The target is ferrous iron transport protein A from Flavobacteriaceae: MTHSTKKYISDLEEGQKAIIKDIDIDCIPLKIIELGCFPGAEVEMIQKATFNDPLYINIDGTYLSIRKEMAALIEIDNK

The starting binder is an antibody Fv, numbered sequentially along each chain: VH: QVQLVQSGAEVKKPGASVKVSCKAFGYTFTDYAIHWVRQAPGQGLEWVGWILPKNGITNYAQKFQGRVTMTRDTSISTAYMELSRLRSDDTAVYYCARLLNPEDEQEIWGQGTMVTVSS VL: DIQMTQSPSSVSASVGDRVTIACRASESVYKSLNWYQQRPGKAPQLLIYAASNLESGVPSRFSGSGSGTDFTLTINSLQPEDFATYYCQQDLIVPWTFGGGTKLEIK

Backbone model:
Amino acid sequence: MTHSTKKYISDLEEGQKAIIKDIDIDCIPLKIIELGCFPGAEVEMIQKATFNDPLYINIDGTYLSIRKEMAALIEIDNK
Amino acid sequence: QVQLVQSGAEVKKPGASVKVSCKAFGYTFTDYAIHWVRQAPGQGLEWVGWILPKNGITNYAQKFQGRVTMTRDTSISTAYMELSRLRSDDTAVYYCARLLNPEDEQEIWGQGTMVTVSS
Amino acid sequence: DIQMTQSPSSVSASVGDRVTIACRASESVYKSLNWYQQRPGKAPQLLIYAASNLESGVPSRFSGSGSGTDFTLTINSLQPEDFATYYCQQDLIVPWTFGGGTKLEIK
């Protein structure tokens, strides 16, 4: 742990991009990993619904939507 | 009043295509995704995909990839779903829906469009 | 995909009865579980979102509970208008997946 402040996919604003840093495989569905959501992948916030739930994202060219509670479990690098 | 109004029932032959429309009223069309869900007669609900009206970005269930195309016309607040190479097991009611949002505390579904595929 | 399993597939009950319907997800959906009511010939209507929150206008006799993989819809003091089919649905991640439905028949 080299940083004291962590950011998650849920923290991205529309149009922002980040690199996935870490995920807890025990806490997220296998389907997310199968869609390319793993360390090193680039994620872009495409659209946040009202009050940020659900989130529409792009992971390395794959568009998907996820609930904020899932996005809050996927750590990203600060840009 | 917020609502989604869909086009009328369609009867198609196998191998044809169908295009269902979904017109939004009473809210800013470009602010929310439109989801499409179908229900075969006497069966449960099956998600087809979504479109983001603002930019036209889509996501389709794998089962429909290559056969479904979702589009929209923001000037008339209307979303479309086109399903090609129709089969008899595509016979279903097709619904469009806007997800629940906390501002108006409503999830809105269209009335459904029956698509019948028979030879 | 996250599989949703509902039980029972049908139930017969009398007005005034308490009915419970179970839903199980194949992996944790946290609280991202919705319940829908569908009356014959009508579009589905959202009853419960985020496992336990009532949609606006839904009578307080409906309640939802659970988290993770196991969820319950409860209808207290069943009314004649509650004759319908009920579906659970996860919206944690696409593709959305629905339970097979529970048909509630009033005796």

The site spans strands, helices and nearby loops. The heavy chain lies mainly over the strands, around target Gln47, Tyr56 and Tyr63. The light chain covers target Pro29 to Ile32 and the stretch from Leu64 through Arg67 to the helix carrying Glu69, Met70 and Leu73. Every structure and binding outcome here is computed, and none is measured.

The first step is light-chain Y30S. This CDR-L1 tyrosine rests against target Cys27, Glu69 and Leu73 and hydrogen-bonds to the Cys27 backbone. Predicted binding is weaker, so the starting design stays. The modelled pose is too uncertain to read contacts from, but serine may be too small to cover this patch.

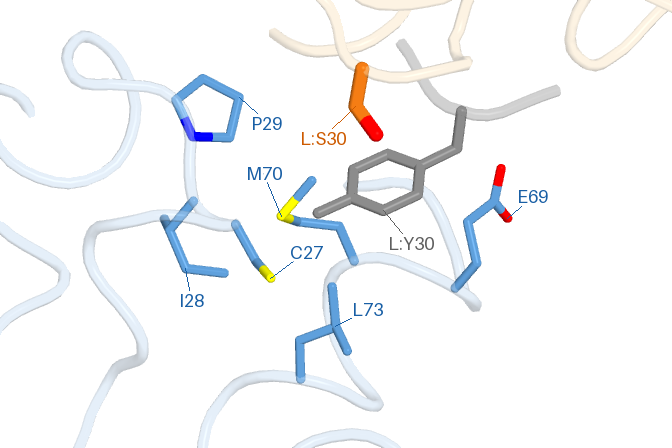
Light-chain Y30S, with the old side chain in gray, the new one in orange and target residues including Cys27, Glu69 and Leu73 in blue. In every panel, a dashed line is a polar contact in that particular model; a bond that most other predictions lack is treated as absent in the text.

Heavy-chain P102F changes a CDR-H3 proline that has no consistent contact with the target. Computed binding hardly moves, and proline is kept. The phenylalanine reaches target Asp53, but a nonpolar ring probably gains little from lying against a carboxylate.

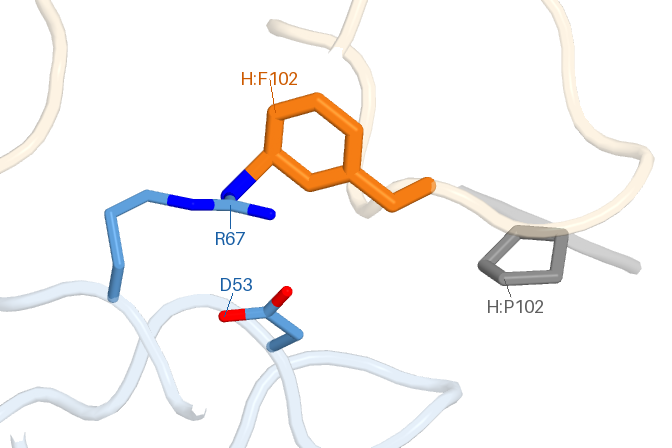
Heavy-chain P102F near target Asp53 and Arg67, with the old binder laid onto the new pose.

In the same loop, heavy-chain L99E replaces a leucine that only grazes target Tyr56. The mutation is expected to enhance affinity and is carried forward. Glutamate sits against target Pro54 and hydrogen-bonds to Tyr56 and Ser65. Heavy-chain His35 loses its own bond to that tyrosine, while other CDR-H1 residues gain contacts with target Gln47, Ala49 and Thr50. The likely advantage is that a carboxylate can accept hydrogen bonds from the target's hydroxyls, which leucine cannot do.

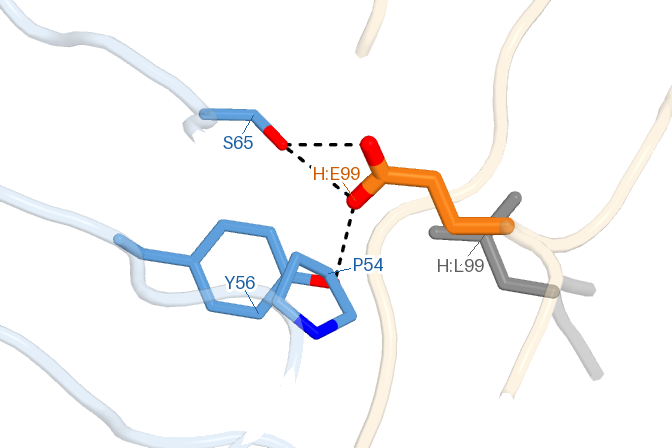
Heavy-chain L99E with target Pro54, Tyr56 and Ser65.

Heavy-chain E99M then exchanges that glutamate, with its bonds to target Tyr56 and Ser65, for methionine. It scores below the best design so far, so glutamate stays. No reliable pose emerges, but methionine has a similar reach without the carboxylate, which suggests that length alone is not enough.

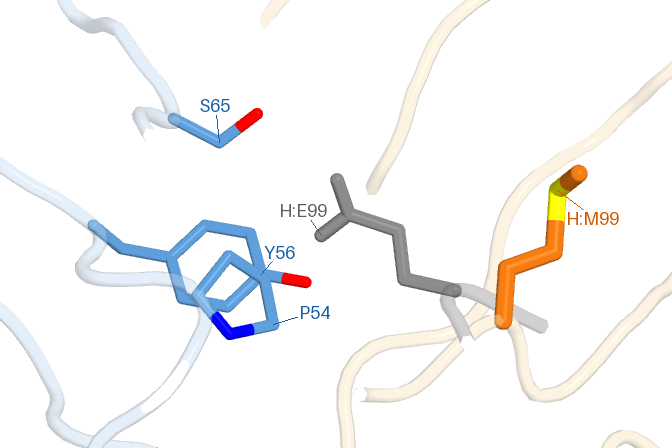
Heavy-chain E99M with target Pro54, Tyr56 and Ser65.

Light-chain E27M/V94A alters two loops. Glu27 in CDR-L1 touches target Pro29 and Leu30 and hydrogen-bonds to the backbone of Leu30 and Lys31. Val94 in CDR-L3 touches target Leu64 and pairs backbone to backbone with Ser65. Computed binding goes down, and both mutations are dropped. Methionine lies against target Pro29 and Lys31 without the hydrogen bonds, alanine only brushes Ser65, and light-chain Ser32 loses its bonds to target Glu69. The missing hydrogen bonds are a plausible cause, though either mutation could be responsible.

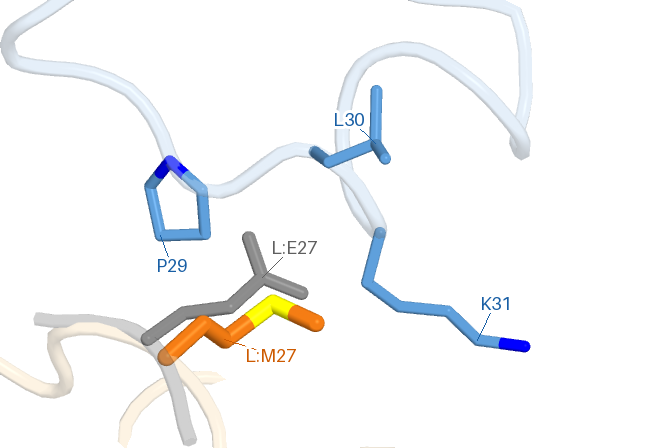
Light-chain E27M beside target Pro29, Leu30 and Lys31.

Light-chain S32R/L92I involves the same loops. Ser32 hydrogen-bonds to target Glu69, while light-chain Leu92 contacts target Arg67, Glu69 and Met70 and shares a backbone hydrogen bond with Arg67. The result is a predicted loss, and neither is kept. The new arginine forms a salt bridge with target Glu69 but also sits close to the positive Arg67. Isoleucine touches target Pro29 and Met70, and the backbone bonds from light-chain positions 92 and 94 disappear. Charge repulsion, a disturbed CDR-L3 backbone or both may outweigh the salt bridge.

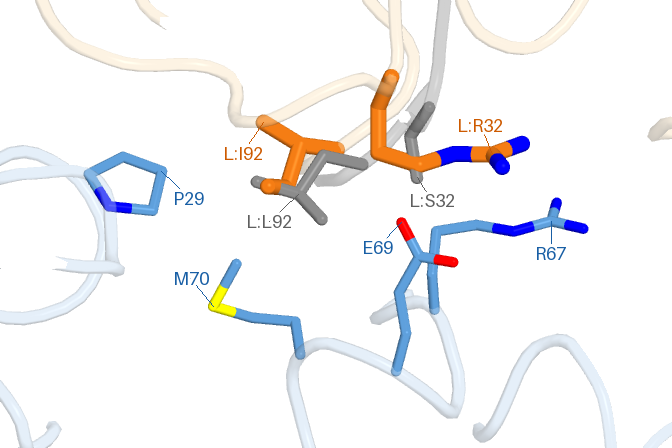
Light-chain S32R/L92I among target Pro29, Arg67, Glu69 and Met70.

Next comes light-chain Y30L/K31S. The tyrosine bonds to the backbone of target Cys27 and leans on Glu69 and Leu73, while the lysine makes only marginal contact with Glu69. Predicted binding is much stronger, and both mutations join heavy-chain L99E. Leucine gives up the hydrogen bond but fits against target Glu69, Met70 and Leu73. Serine bonds to Glu69 through both backbone and side chain, and light-chain Ile2 picks up target Pro29. This helix seems to suit a sizeable hydrophobic residue beside a small polar one, although neither mutation is tested alone.

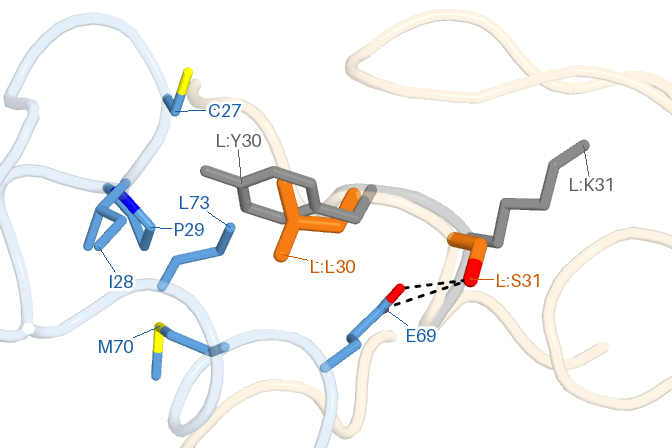
Light-chain Y30L/K31S with target residues including Cys27, Glu69, Met70 and Leu73.

Light-chain V94S replaces the valine that touches target Leu64 and Ser65 and pairs with the Ser65 backbone. Computed binding goes up, making this the best design so far. The new serine keeps the pairing and adds hydrogen bonds to both the backbone and side chain of target Ser65, and light-chain Ile93 gains contact with target Lys31. The hydroxyl probably suits this strand well enough to offset the bonds that CDR-H1 loses to target Gln47 and Thr50.

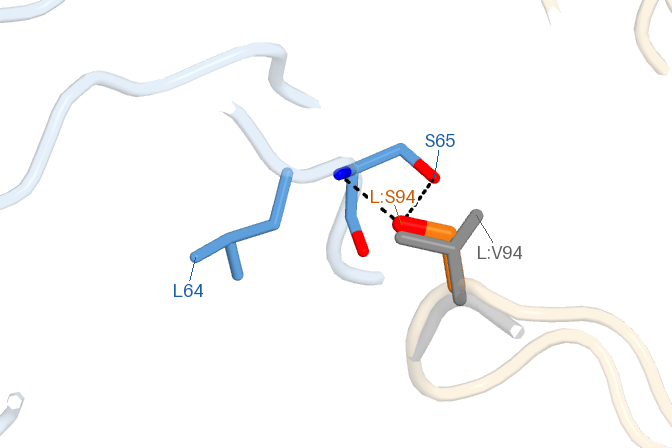
Light-chain V94S beside target Leu64 and Ser65.

Heavy-chain T30Y enlarges a CDR-H1 residue that just reaches target Gln47. Predicted affinity is about the same, and threonine stays. The tyrosine finds no lasting partner, as might be expected at the rim of the interface. Heavy-chain Glu99 also loses its packing against target Pro54 and Tyr56, at no evident cost.

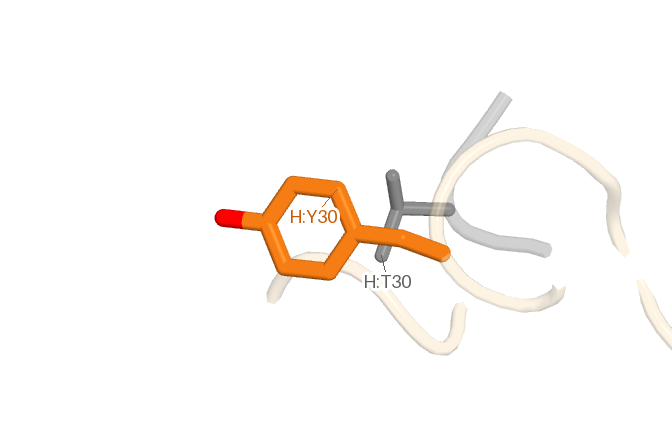
Heavy-chain T30Y, with no target residue close enough to be drawn.

Heavy-chain N101Q/D104E lengthens two CDR-H3 side chains by a carbon each. The asparagine touches target Thr50 and bonds to its backbone, and the aspartate lies against Phe51. The pair scores level with the best design so far and is not adopted. Glutamine contacts target Ala49 instead, and glutamate scarcely reaches Phe51, so the original contacts may contribute little.

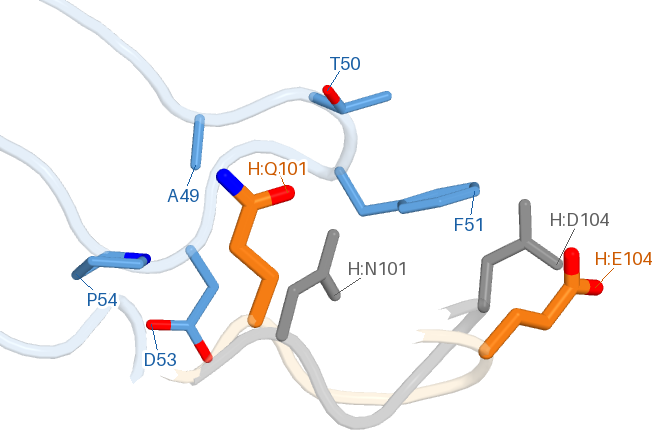
Heavy-chain N101Q/D104E with target residues including Ala49, Thr50 and Phe51.

Heavy-chain E103M changes another residue resting on target Phe51. Computed binding holds steady, so glutamate remains. Methionine touches the same ring, and making this contact more hydrophobic apparently adds nothing.

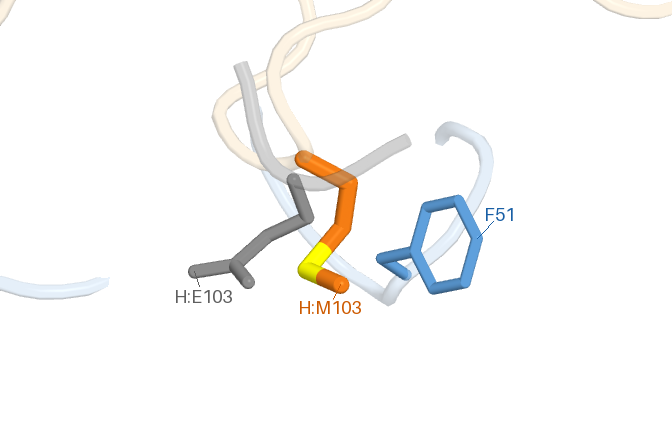
Heavy-chain E103M beside target Phe51.

Back in CDR-H1, heavy-chain Y32T removes a ring that sits against target Thr50. There is no clear predicted gain or loss, and tyrosine is retained. Threonine only skims target Gln47, Ala49 and Tyr56, but the neighbouring binder backbone gains hydrogen bonds to Gln47 and Tyr56. These may balance the missing ring and two other losses: the contact of heavy-chain Leu52 with target Gln47, and the side-chain bond between light-chain Ser94 and target Ser65.

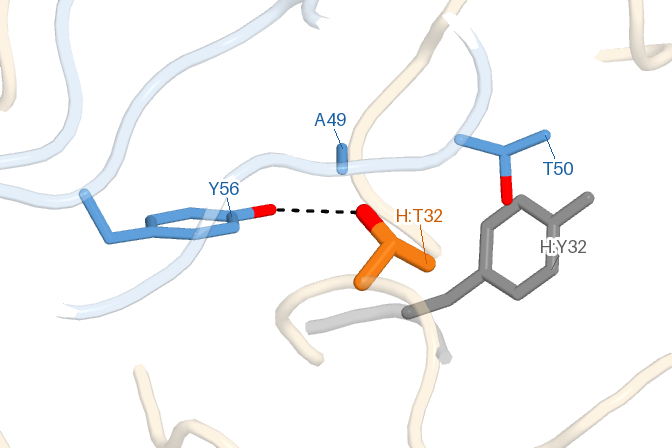
Heavy-chain Y32T with target Ala49, Thr50 and Tyr56.

The next step combines heavy-chain D31E with light-chain D91F. The heavy-chain aspartate lightly touches target Gln47 and Ala49, and the light-chain one, in CDR-L3, forms a salt bridge with target Arg67. Predicted binding is far weaker, and the pair is discarded. The new glutamate remains peripheral, near target Gln47 and Thr50. Phenylalanine lies against Arg67 but cannot balance its charge. Light-chain Ser32 and Leu92 gain contacts with that arginine, while heavy-chain Leu100 loses a backbone bond to it. The lost salt bridge is the likeliest explanation, though the two mutations are not separated.

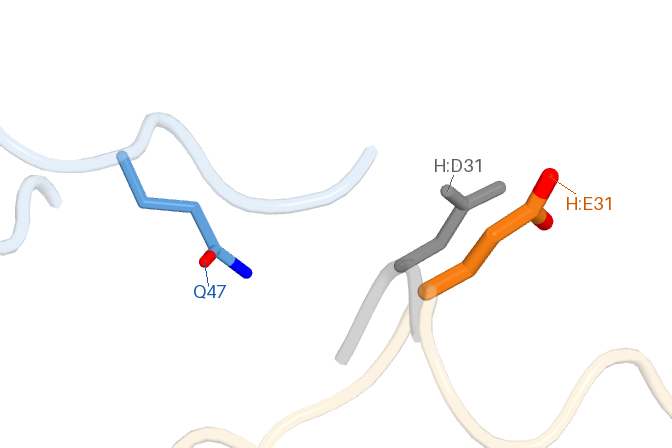
Heavy-chain D31E near target Gln47.

Heavy-chain L52Y swaps a CDR-H2 leucine nestled against target Gln47 and Tyr56. It is expected to reduce affinity, so leucine stays. Tyrosine touches the same residues, so its own contacts do not explain the drop. Its bulk may shift the fit: heavy-chain Ile57 gains target Ile46, but heavy-chain Glu99 loses packing with target Pro54 and Tyr56, and heavy-chain Leu100 loses its bond to target Arg67.

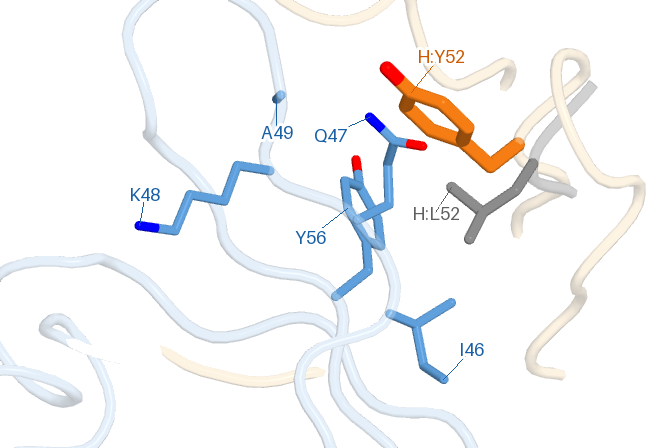
Heavy-chain L52Y with target residues including Ile46, Gln47 and Tyr56.

Heavy-chain E99I replaces the glutamate that now lies against target Pro54 and Tyr56 and hydrogen-bonds to the latter. Computed binding falls, and glutamate is kept. Isoleucine makes no stable contact, and heavy-chain Leu100 again loses its bond to target Arg67. New CDR-H3 contacts with target Thr50 and Asp53 apparently do not compensate. With leucine, methionine and isoleucine all scoring below glutamate, this position seems to need a hydrogen-bond acceptor.

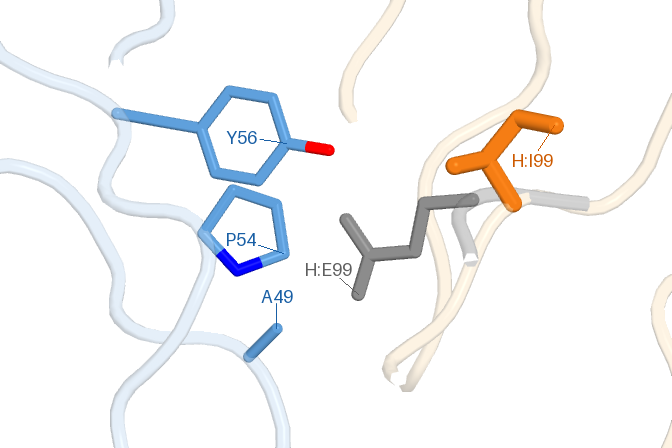
Heavy-chain E99I with target Ala49, Pro54 and Tyr56.

Light-chain S94T adds a methyl group to the serine that bonds to the backbone and side chain of target Ser65. Predicted binding is essentially unchanged, and serine stays. Threonine preserves the bonds to the target backbone and trades the one to the side chain for packing. Since threonine is shaped like valine yet scores like serine, the hydroxyl probably matters more than small size.

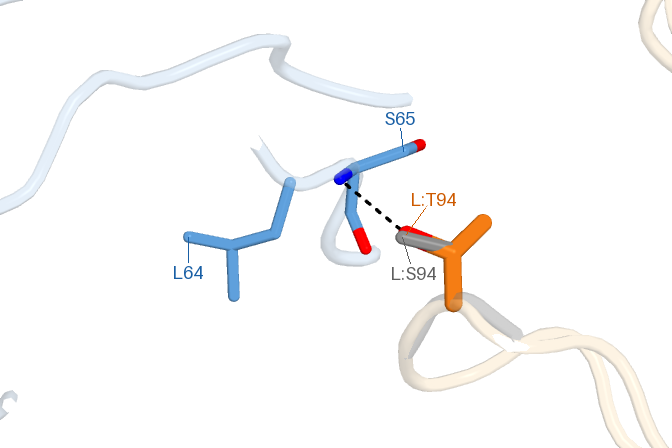
Light-chain S94T beside target Leu64 and Ser65.

The best design overall carries heavy-chain L99E and light-chain Y30L/K31S/V94S. It has a confidently modelled interface and far stronger predicted binding than the start: VH: QVQLVQSGAEVKKPGASVKVSCKAFGYTFTDYAIHWVRQAPGQGLEWVGWILPKNGITNYAQKFQGRVTMTRDTSISTAYMELSRLRSDDTAVYYCARELNPEDEQEIWGQGTMVTVSS VL: DIQMTQSPSSVSASVGDRVTIACRASESVLSSLNWYQQRPGKAPQLLIYAASNLESGVPSRFSGSGSGTDFTLTINSLQPEDFATYYCQQDLISPWTFGGGTKLEIK

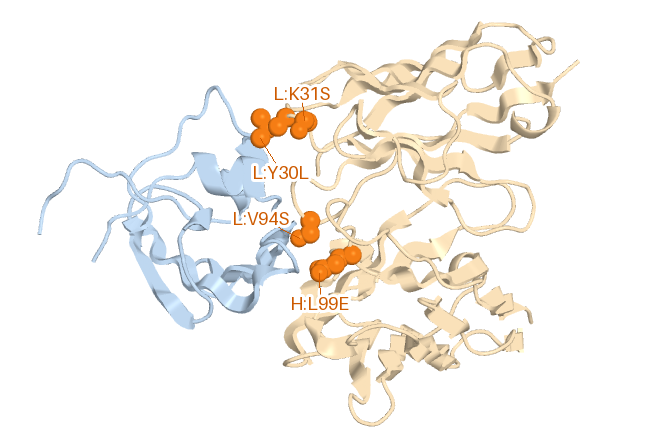
The final complex, with the target in pale blue, the binder in pale orange and the side chains that differ from the start as orange spheres.

Against this target, the predictions favor polar partners for the polar groups on the strands: glutamate at heavy-chain 99 facing target Tyr56, and serine or threonine at light-chain 94 facing the backbone of target Ser65. At the helix bearing target Glu69, Met70 and Leu73, they favor leucine at light-chain 30 together with serines at 31 and 32. Paired mutations also argue, less directly, for keeping light-chain Asp91 opposite target Arg67, light-chain Glu27 at the backbone of target Leu30, and light-chain Leu92 with its backbone pairing. Heavy-chain Trp50 and light-chain Ile93 supply broad nonpolar contact in the models, though neither is varied.

The predictions disfavor nonpolar residues at heavy-chain 99, serine at light-chain 30 and tyrosine in place of heavy-chain Leu52. They also disfavor combinations that take away the acidic partner of target Arg67 or put another positive charge beside it. The mutations tried at heavy-chain 30, 32 and 101 to 104 make little difference to computed binding, so those positions appear to leave the most freedom.